# Fitting a minibinder to the sheet of CyaY

The surface covered here is a stretch of beta strands and adjoining loops on the iron donor protein CyaY from Myxococcota. An 86-residue minibinder lies across it, making contact mainly through its second and third helices. All structures and binding outcomes described here are computed, not measured in an experiment.

Target sequence: MDETRFDQLGRAELRAIEDAFEDVDPDDVEVSSSDGVLTLELRDGVKVVINTHRAARQIWMAAVASAWKFDYDDATGRWRTAAGDDLRDTIRRLVAERVGVEVPL

Starting binder sequence: SLYKKKVRKDMREAIAIEKKFLKIYDDQAIKNALTLVELAKENLGHVDKAQLRKFVAMLKDFAKDLPPELSKAVVAIAEKIKKELQ

Each design makes one substitution in the binder and is compared with the parent sequence, meaning the best design up to that point.

## The binder's loop and second helix

What does H46I do in the loop after helix 2?

Result: Predicted affinity decreases sharply. Binder His46 only grazes target Asp44 and Arg98, yet the isoleucine design has no reliable bound arrangement. A hydrophobic side chain may be a poor neighbour for these charged residues.

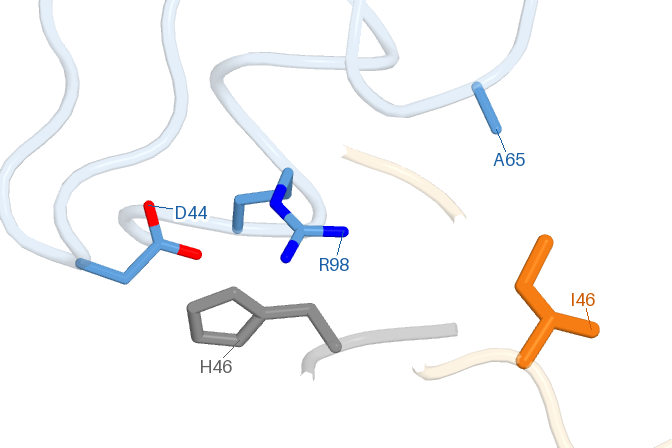
H46I overlaid on the parent's pose near target Asp44 and Arg98, with the old side chain gray, the new one orange and target residues blue. Each close-up shows one of several predicted models, with close polar atoms joined by dashes; the text counts only contacts that most of the models share.

How does N32Y fare in helix 2?

Result: It is predicted to weaken binding greatly. Binder Asn32 hydrogen-bonds to target Asn51 and rests against Trp60. With tyrosine the binder cannot be placed confidently, perhaps because the ring is too large for the amide's site.

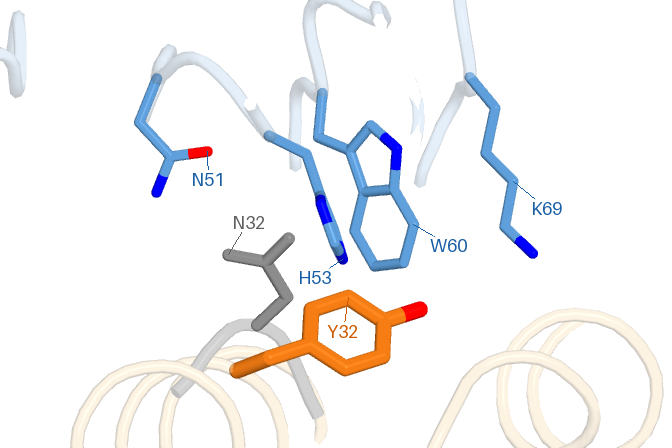
N32Y overlaid on the parent's pose, with target Asn51, His53 and Trp60.

One turn along, what comes of T35Y?

Result: The modelled interface deteriorates badly. Binder Thr35 sits against target Val49, whereas the tyrosine design finds no convincing fit. The helix probably lies too close to the sheet here for an aromatic ring.

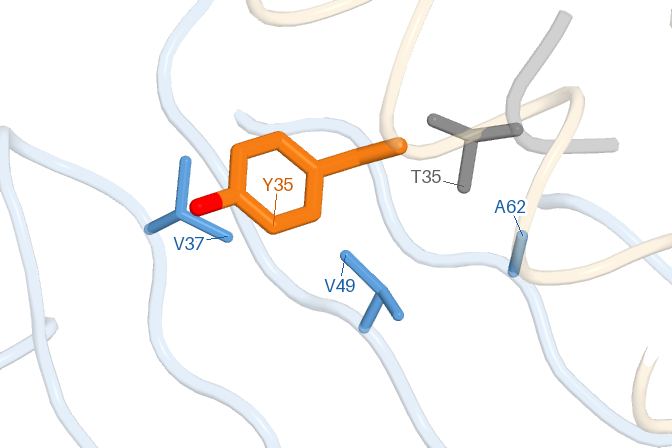
T35Y beside target Val37, Val49 and Ala62.

## Helix 3 opposite target Ala67

What happens with M58D?

Result: Predicted affinity increases greatly, and this design becomes the parent sequence. Binder Met58 lies against target Ser66 and Ala67; aspartate instead hydrogen-bonds to the Ala67 backbone, which plausibly suits a short polar partner. Elsewhere, binder Leu36 gains contact with target Ala67, while binder Glu42 stops packing against target Lys47.

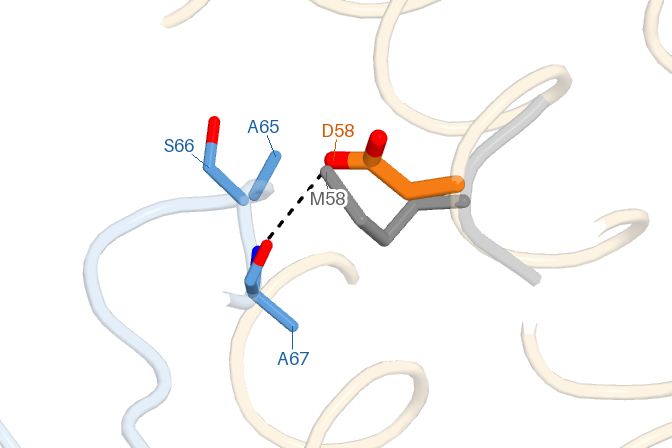
M58D with target Ala65, Ser66 and Ala67.

What if D58K reverses the charge there?

Result: The design is predicted to bind much worse. Lysine also hydrogen-bonds to the target Ala67 backbone, so that bond alone cannot explain aspartate's advantage; charge or length may matter. Binder Asn43 also loses its hydrogen bond to the target Val64 backbone.

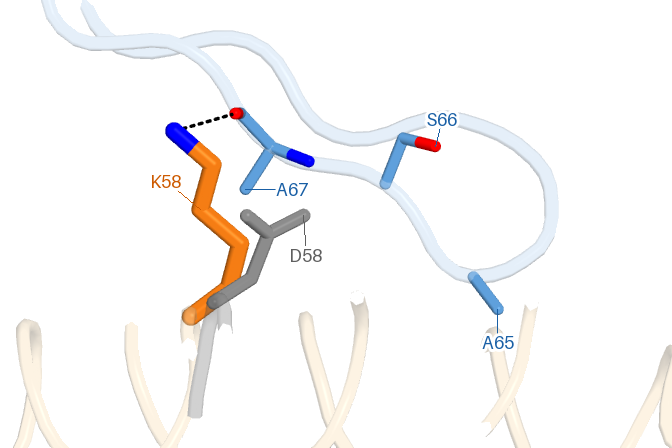
D58K opposite target Ala65, Ser66 and Ala67.

## Along helix 2 and into the loop

How does Q28S affect the beginning of helix 2?

Result: Predicted affinity falls steeply. Binder Gln28 leans on target His53, which serine hardly reaches. Glutamine's length appears necessary to span the gap.

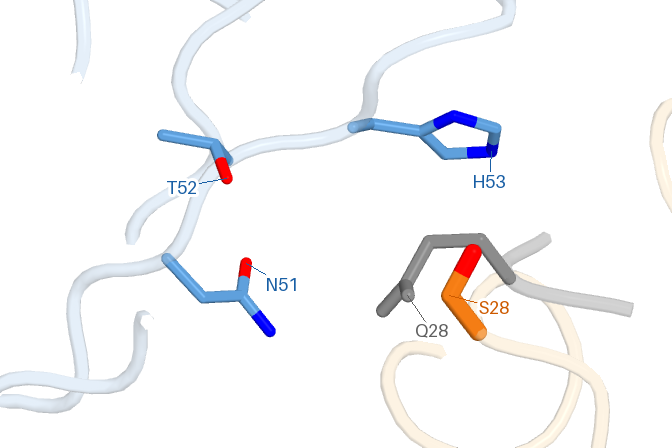
Q28S near target Asn51, Thr52 and His53.

What does L39D do in the middle of the interface?

Result: It is predicted to weaken binding severely. Binder Leu39 nestles against target Val49 and Ala62, and aspartate leaves no dependable model of the complex. Burying a charge on this nonpolar patch is likely costly.

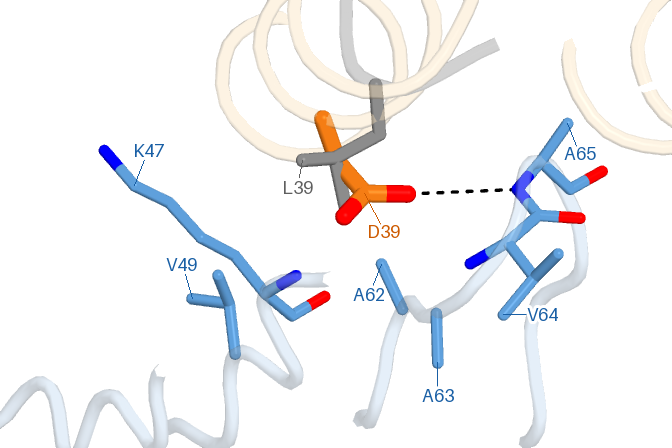
L39D among target Lys47, Val49, Ala62 and Val64.

Back in the loop, how does H46R fare?

Result: It is predicted to strengthen binding considerably and joins M58D in the parent sequence. Binder His46 has no lasting target contact in the preceding parent. Arginine forms a salt bridge with target Asp44, hydrogen-bonds to its backbone and lies against Val46. Its reach and positive charge seem to outweigh any repulsion from nearby target Arg98.

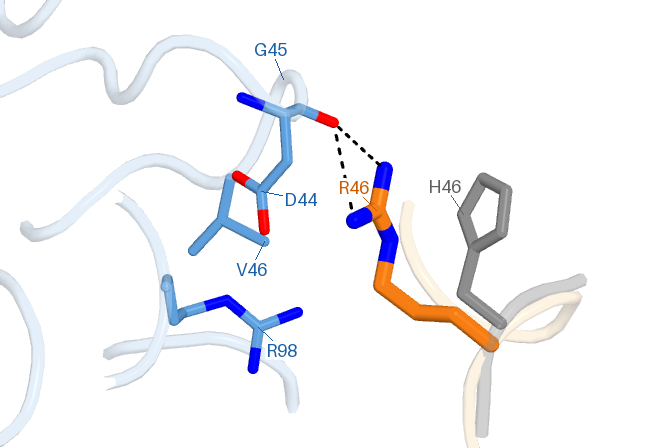
H46R with target Asp44, Val46 and Arg98.

## Where both helices face the sheet

What is the effect of K54L in helix 3?

Result: The modelled interface deteriorates sharply. Binder Lys54 makes no persistent contact with the target, yet with leucine the binder's placement becomes uncertain. The contacts do not explain this.

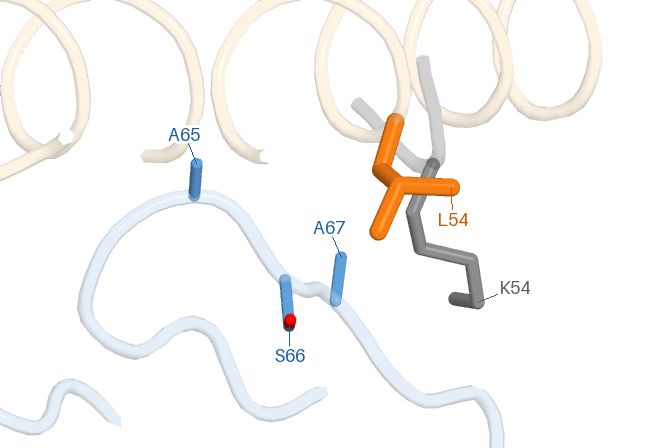
K54L shown with target Ala65, Ser66 and Ala67.

Does swapping isomers with L39I matter?

Result: Predicted affinity decreases. Isoleucine keeps leucine's contacts with target Val49 and Ala62 and adds Ala63 and Val64, but binder Leu36 loses contact with target Ser66. Branching closer to the backbone may shift how the helix sits, so touching more residues need not mean a better fit.

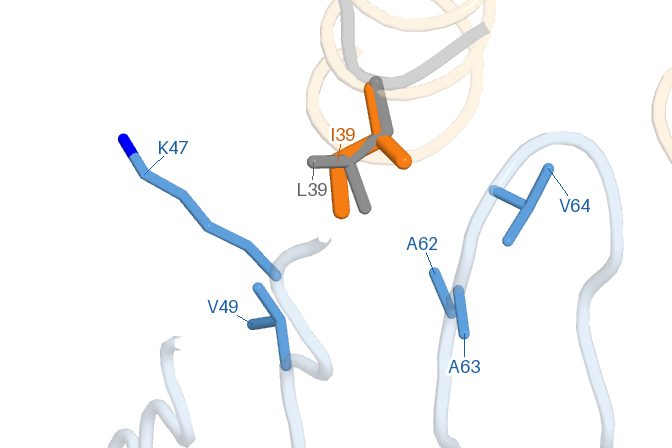
L39I among target Val49, Ala62, Ala63 and Val64.

What follows when N32D turns an amide into an acid?

Result: The design is predicted to bind far worse. Like asparagine, aspartate hydrogen-bonds to target Asn51 and touches Trp60, so the contacts offer no explanation. One possibility is the cost of shielding a charged group from water.

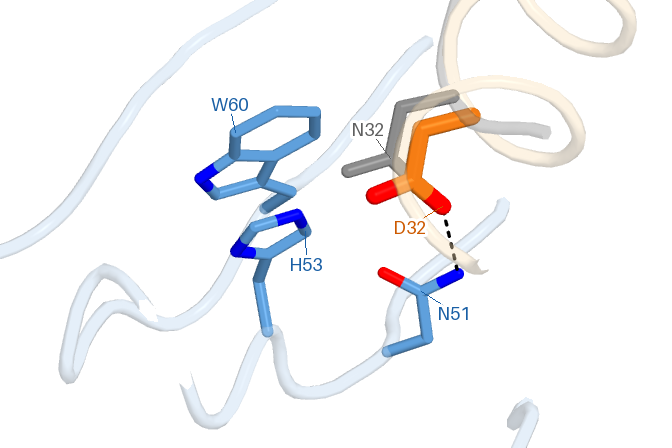
N32D beside target Asn51, His53 and Trp60.

How does helix 3 respond to D58P?

Result: Predicted affinity drops heavily. Binder Asp58 hydrogen-bonds to the target Ala67 backbone, while the proline design has no trustworthy bound position. Proline's side chain cannot make that bond and may also distort the helix.

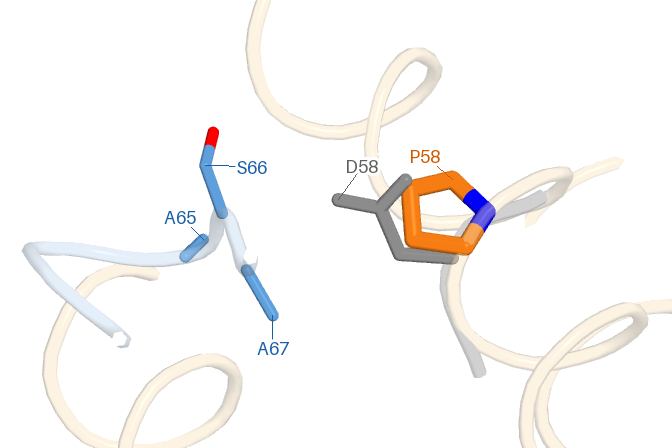
D58P overlaid on the parent's pose, with target Ala65, Ser66 and Ala67.

## Helix 2 between target His53 and Val64

What does A29H change?

Result: Predicted affinity is essentially unchanged, and the parent sequence keeps Ala29. Alanine only brushes target His53, whereas histidine packs against it and forms a hydrogen bond. Losses in helix 3 may cancel that gain: binder Phe55 leaves target Ala65, binder Asp58 loses its bond to target Ala67, and binder Asp65 loses its salt bridge to target Lys69.

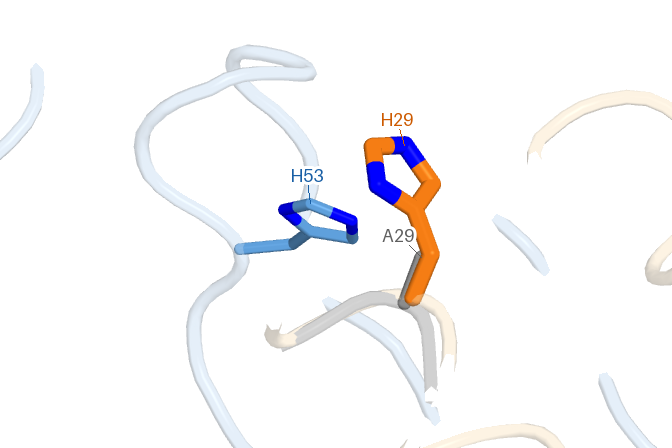
A29H next to target His53.

Farther along the helix, what does A40L do?

Result: It is predicted to weaken binding substantially. Binder Ala40 touches target Ala65 and shares a backbone-to-backbone hydrogen bond with Val64; leucine keeps only the Ala65 contact. Binder Asn43 also loses its bond to target Val64, and binder Leu36 and Phe55 part from target Ser66 and Ala65, respectively. The extra bulk probably holds the two backbones apart.

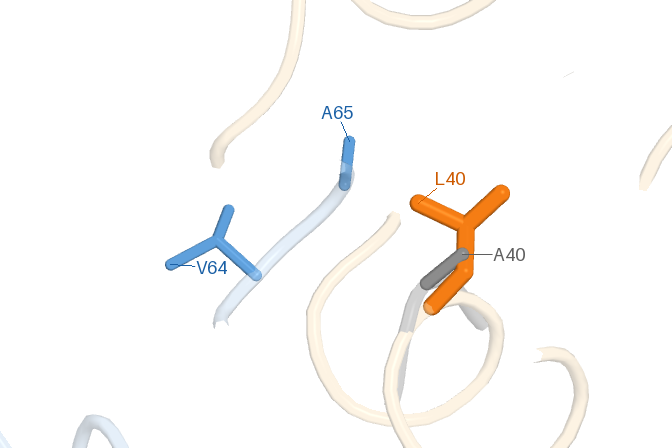
A40L with target Val64 and Ala65.

How does A29F compare with the parent sequence?

Result: The design is predicted to bind much worse. Binder Ala29 lightly touches target His53, but with phenylalanine no well-defined complex emerges. Since histidine is tolerated, the trouble may be a somewhat larger ring that cannot hydrogen-bond.

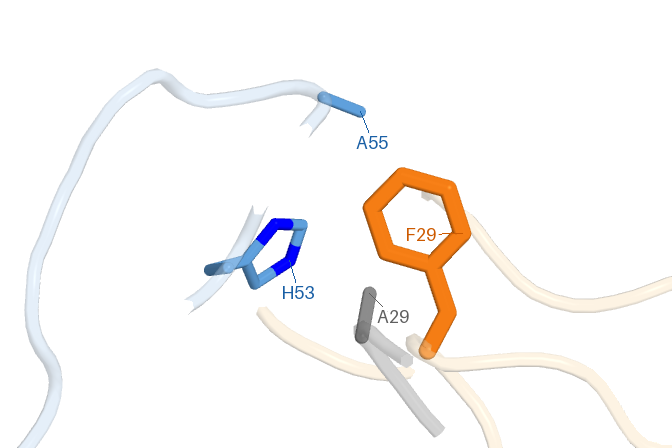
A29F near target His53 and Ala55.

What happens when N32I introduces a branched hydrocarbon?

Result: Predicted affinity decreases drastically. Binder Asn32 engages target Asn51 and Trp60, whereas the isoleucine design does not settle reliably on the target. Together with tyrosine and aspartate, this suggests that the site favors a compact, neutral hydrogen-bonding group.

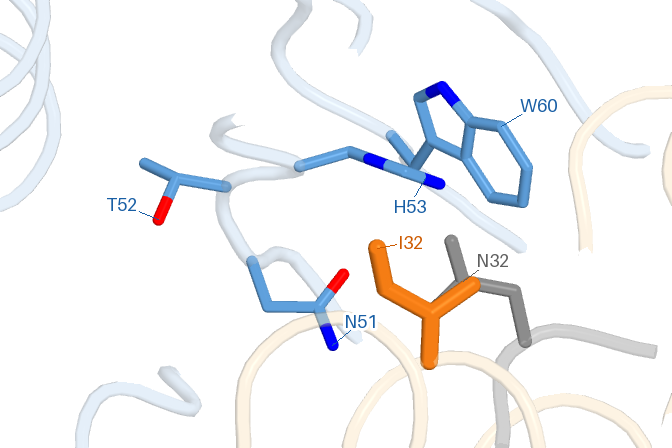
N32I with target Asn51, His53 and Trp60.

What does N43F do at the end of helix 2?

Result: The modelled interface deteriorates greatly. Binder Asn43 rests on target Val64 and hydrogen-bonds to its backbone; with phenylalanine, the binding mode is unresolved. The ring cannot supply that bond and may crowd the target's loop.

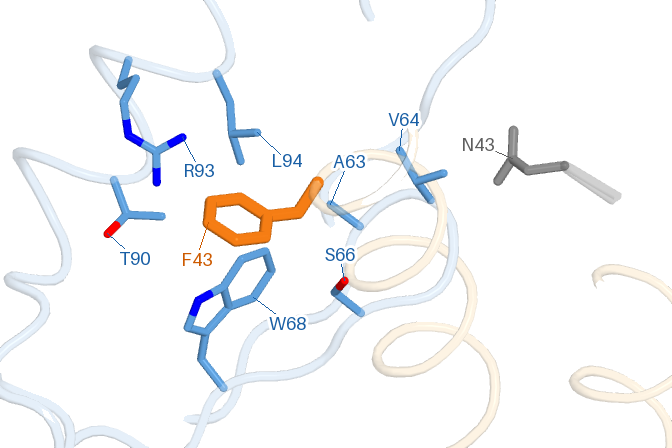
N43F overlaid on the parent's pose, with target Val64, Trp68, Arg93 and Leu94.

## Helix 3 beside target Trp60 and Lys69

What is the effect of F62N?

Result: The modelled interface improves, and the substitution is carried forward. Binder Phe62 lies against target Trp60, Ala67 and Lys69, while asparagine trades this packing for a hydrogen bond to Trp60. Binder Leu36 now reaches target Trp60, and binder Asp61 gains a backbone hydrogen bond with target Lys69. The smaller side chain may let its neighbours settle closer.

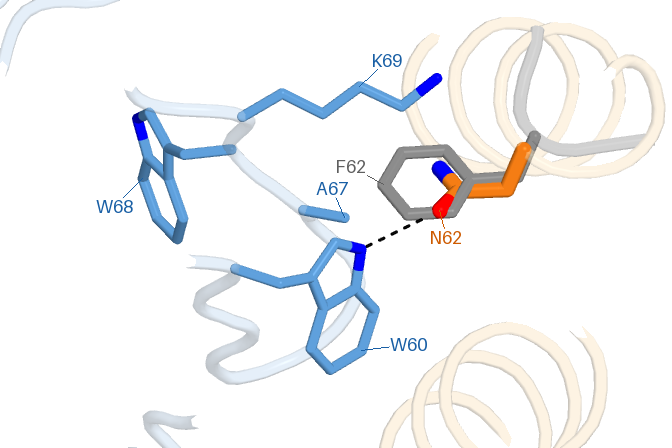
F62N with target Trp60, Ala67 and Lys69.

## The interface as a whole

The best design combines H46R, M58D and F62N, and is predicted to bind far better than the starting sequence, with a confidently modelled interface.

Final binder sequence: SLYKKKVRKDMREAIAIEKKFLKIYDDQAIKNALTLVELAKENLGRVDKAQLRKFVADLKDNAKDLPPELSKAVVAIAEKIKKELQ

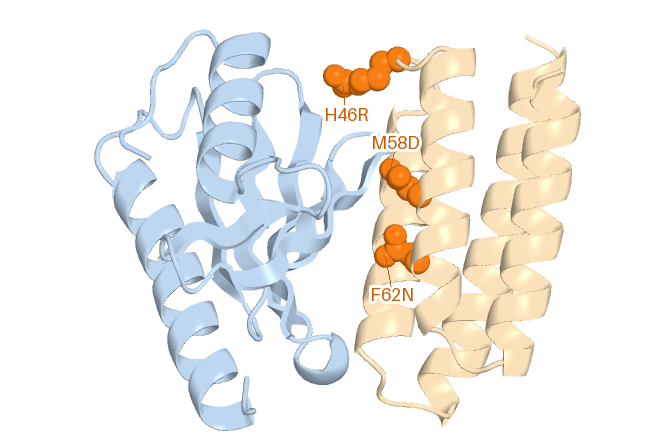
The final complex, with the target pale blue, the binder pale orange and the side chains from H46R, M58D and F62N as orange spheres.

The predictions favor a closely fitted helix 2 with a modestly sized, largely nonpolar centre. In the final model, binder Thr35 covers target Val49 and Trp60, binder Leu36 meets target Trp60, Ser66 and Ala67, and binder Leu39 rests on target Ala62. A small residue at binder position 40 appears to let the backbones pair at target Val64. Neutral amides flank this centre: binder Gln28 reaches target His53, while binder Asn32 and Asn43 hydrogen-bond to target Asn51 and the Val64 backbone, respectively.

Around that helix, the predictions favor well-matched polar partners. Binder Arg46 offers a long, positive side chain to target Asp44, binder Asp58 a short acidic one to the target Ala67 backbone, and binder Asn62 a small amide to target Trp60. Binder Glu42 pairs with target Lys47, binder Asp61 and Asp65 pair with target Lys69, and binder Phe55 touches target Ala65, although these positions, like Leu36, are not varied here.

On the binder, the predictions argue against tyrosine at 32 or 35, phenylalanine at 29 or 43, extra bulk at 40 and negative charge at 32 or 39. They also disfavor shortening Gln28, placing isoleucine at 32, 39 or 46, replacing Lys54 with leucine, and putting lysine or proline at 58.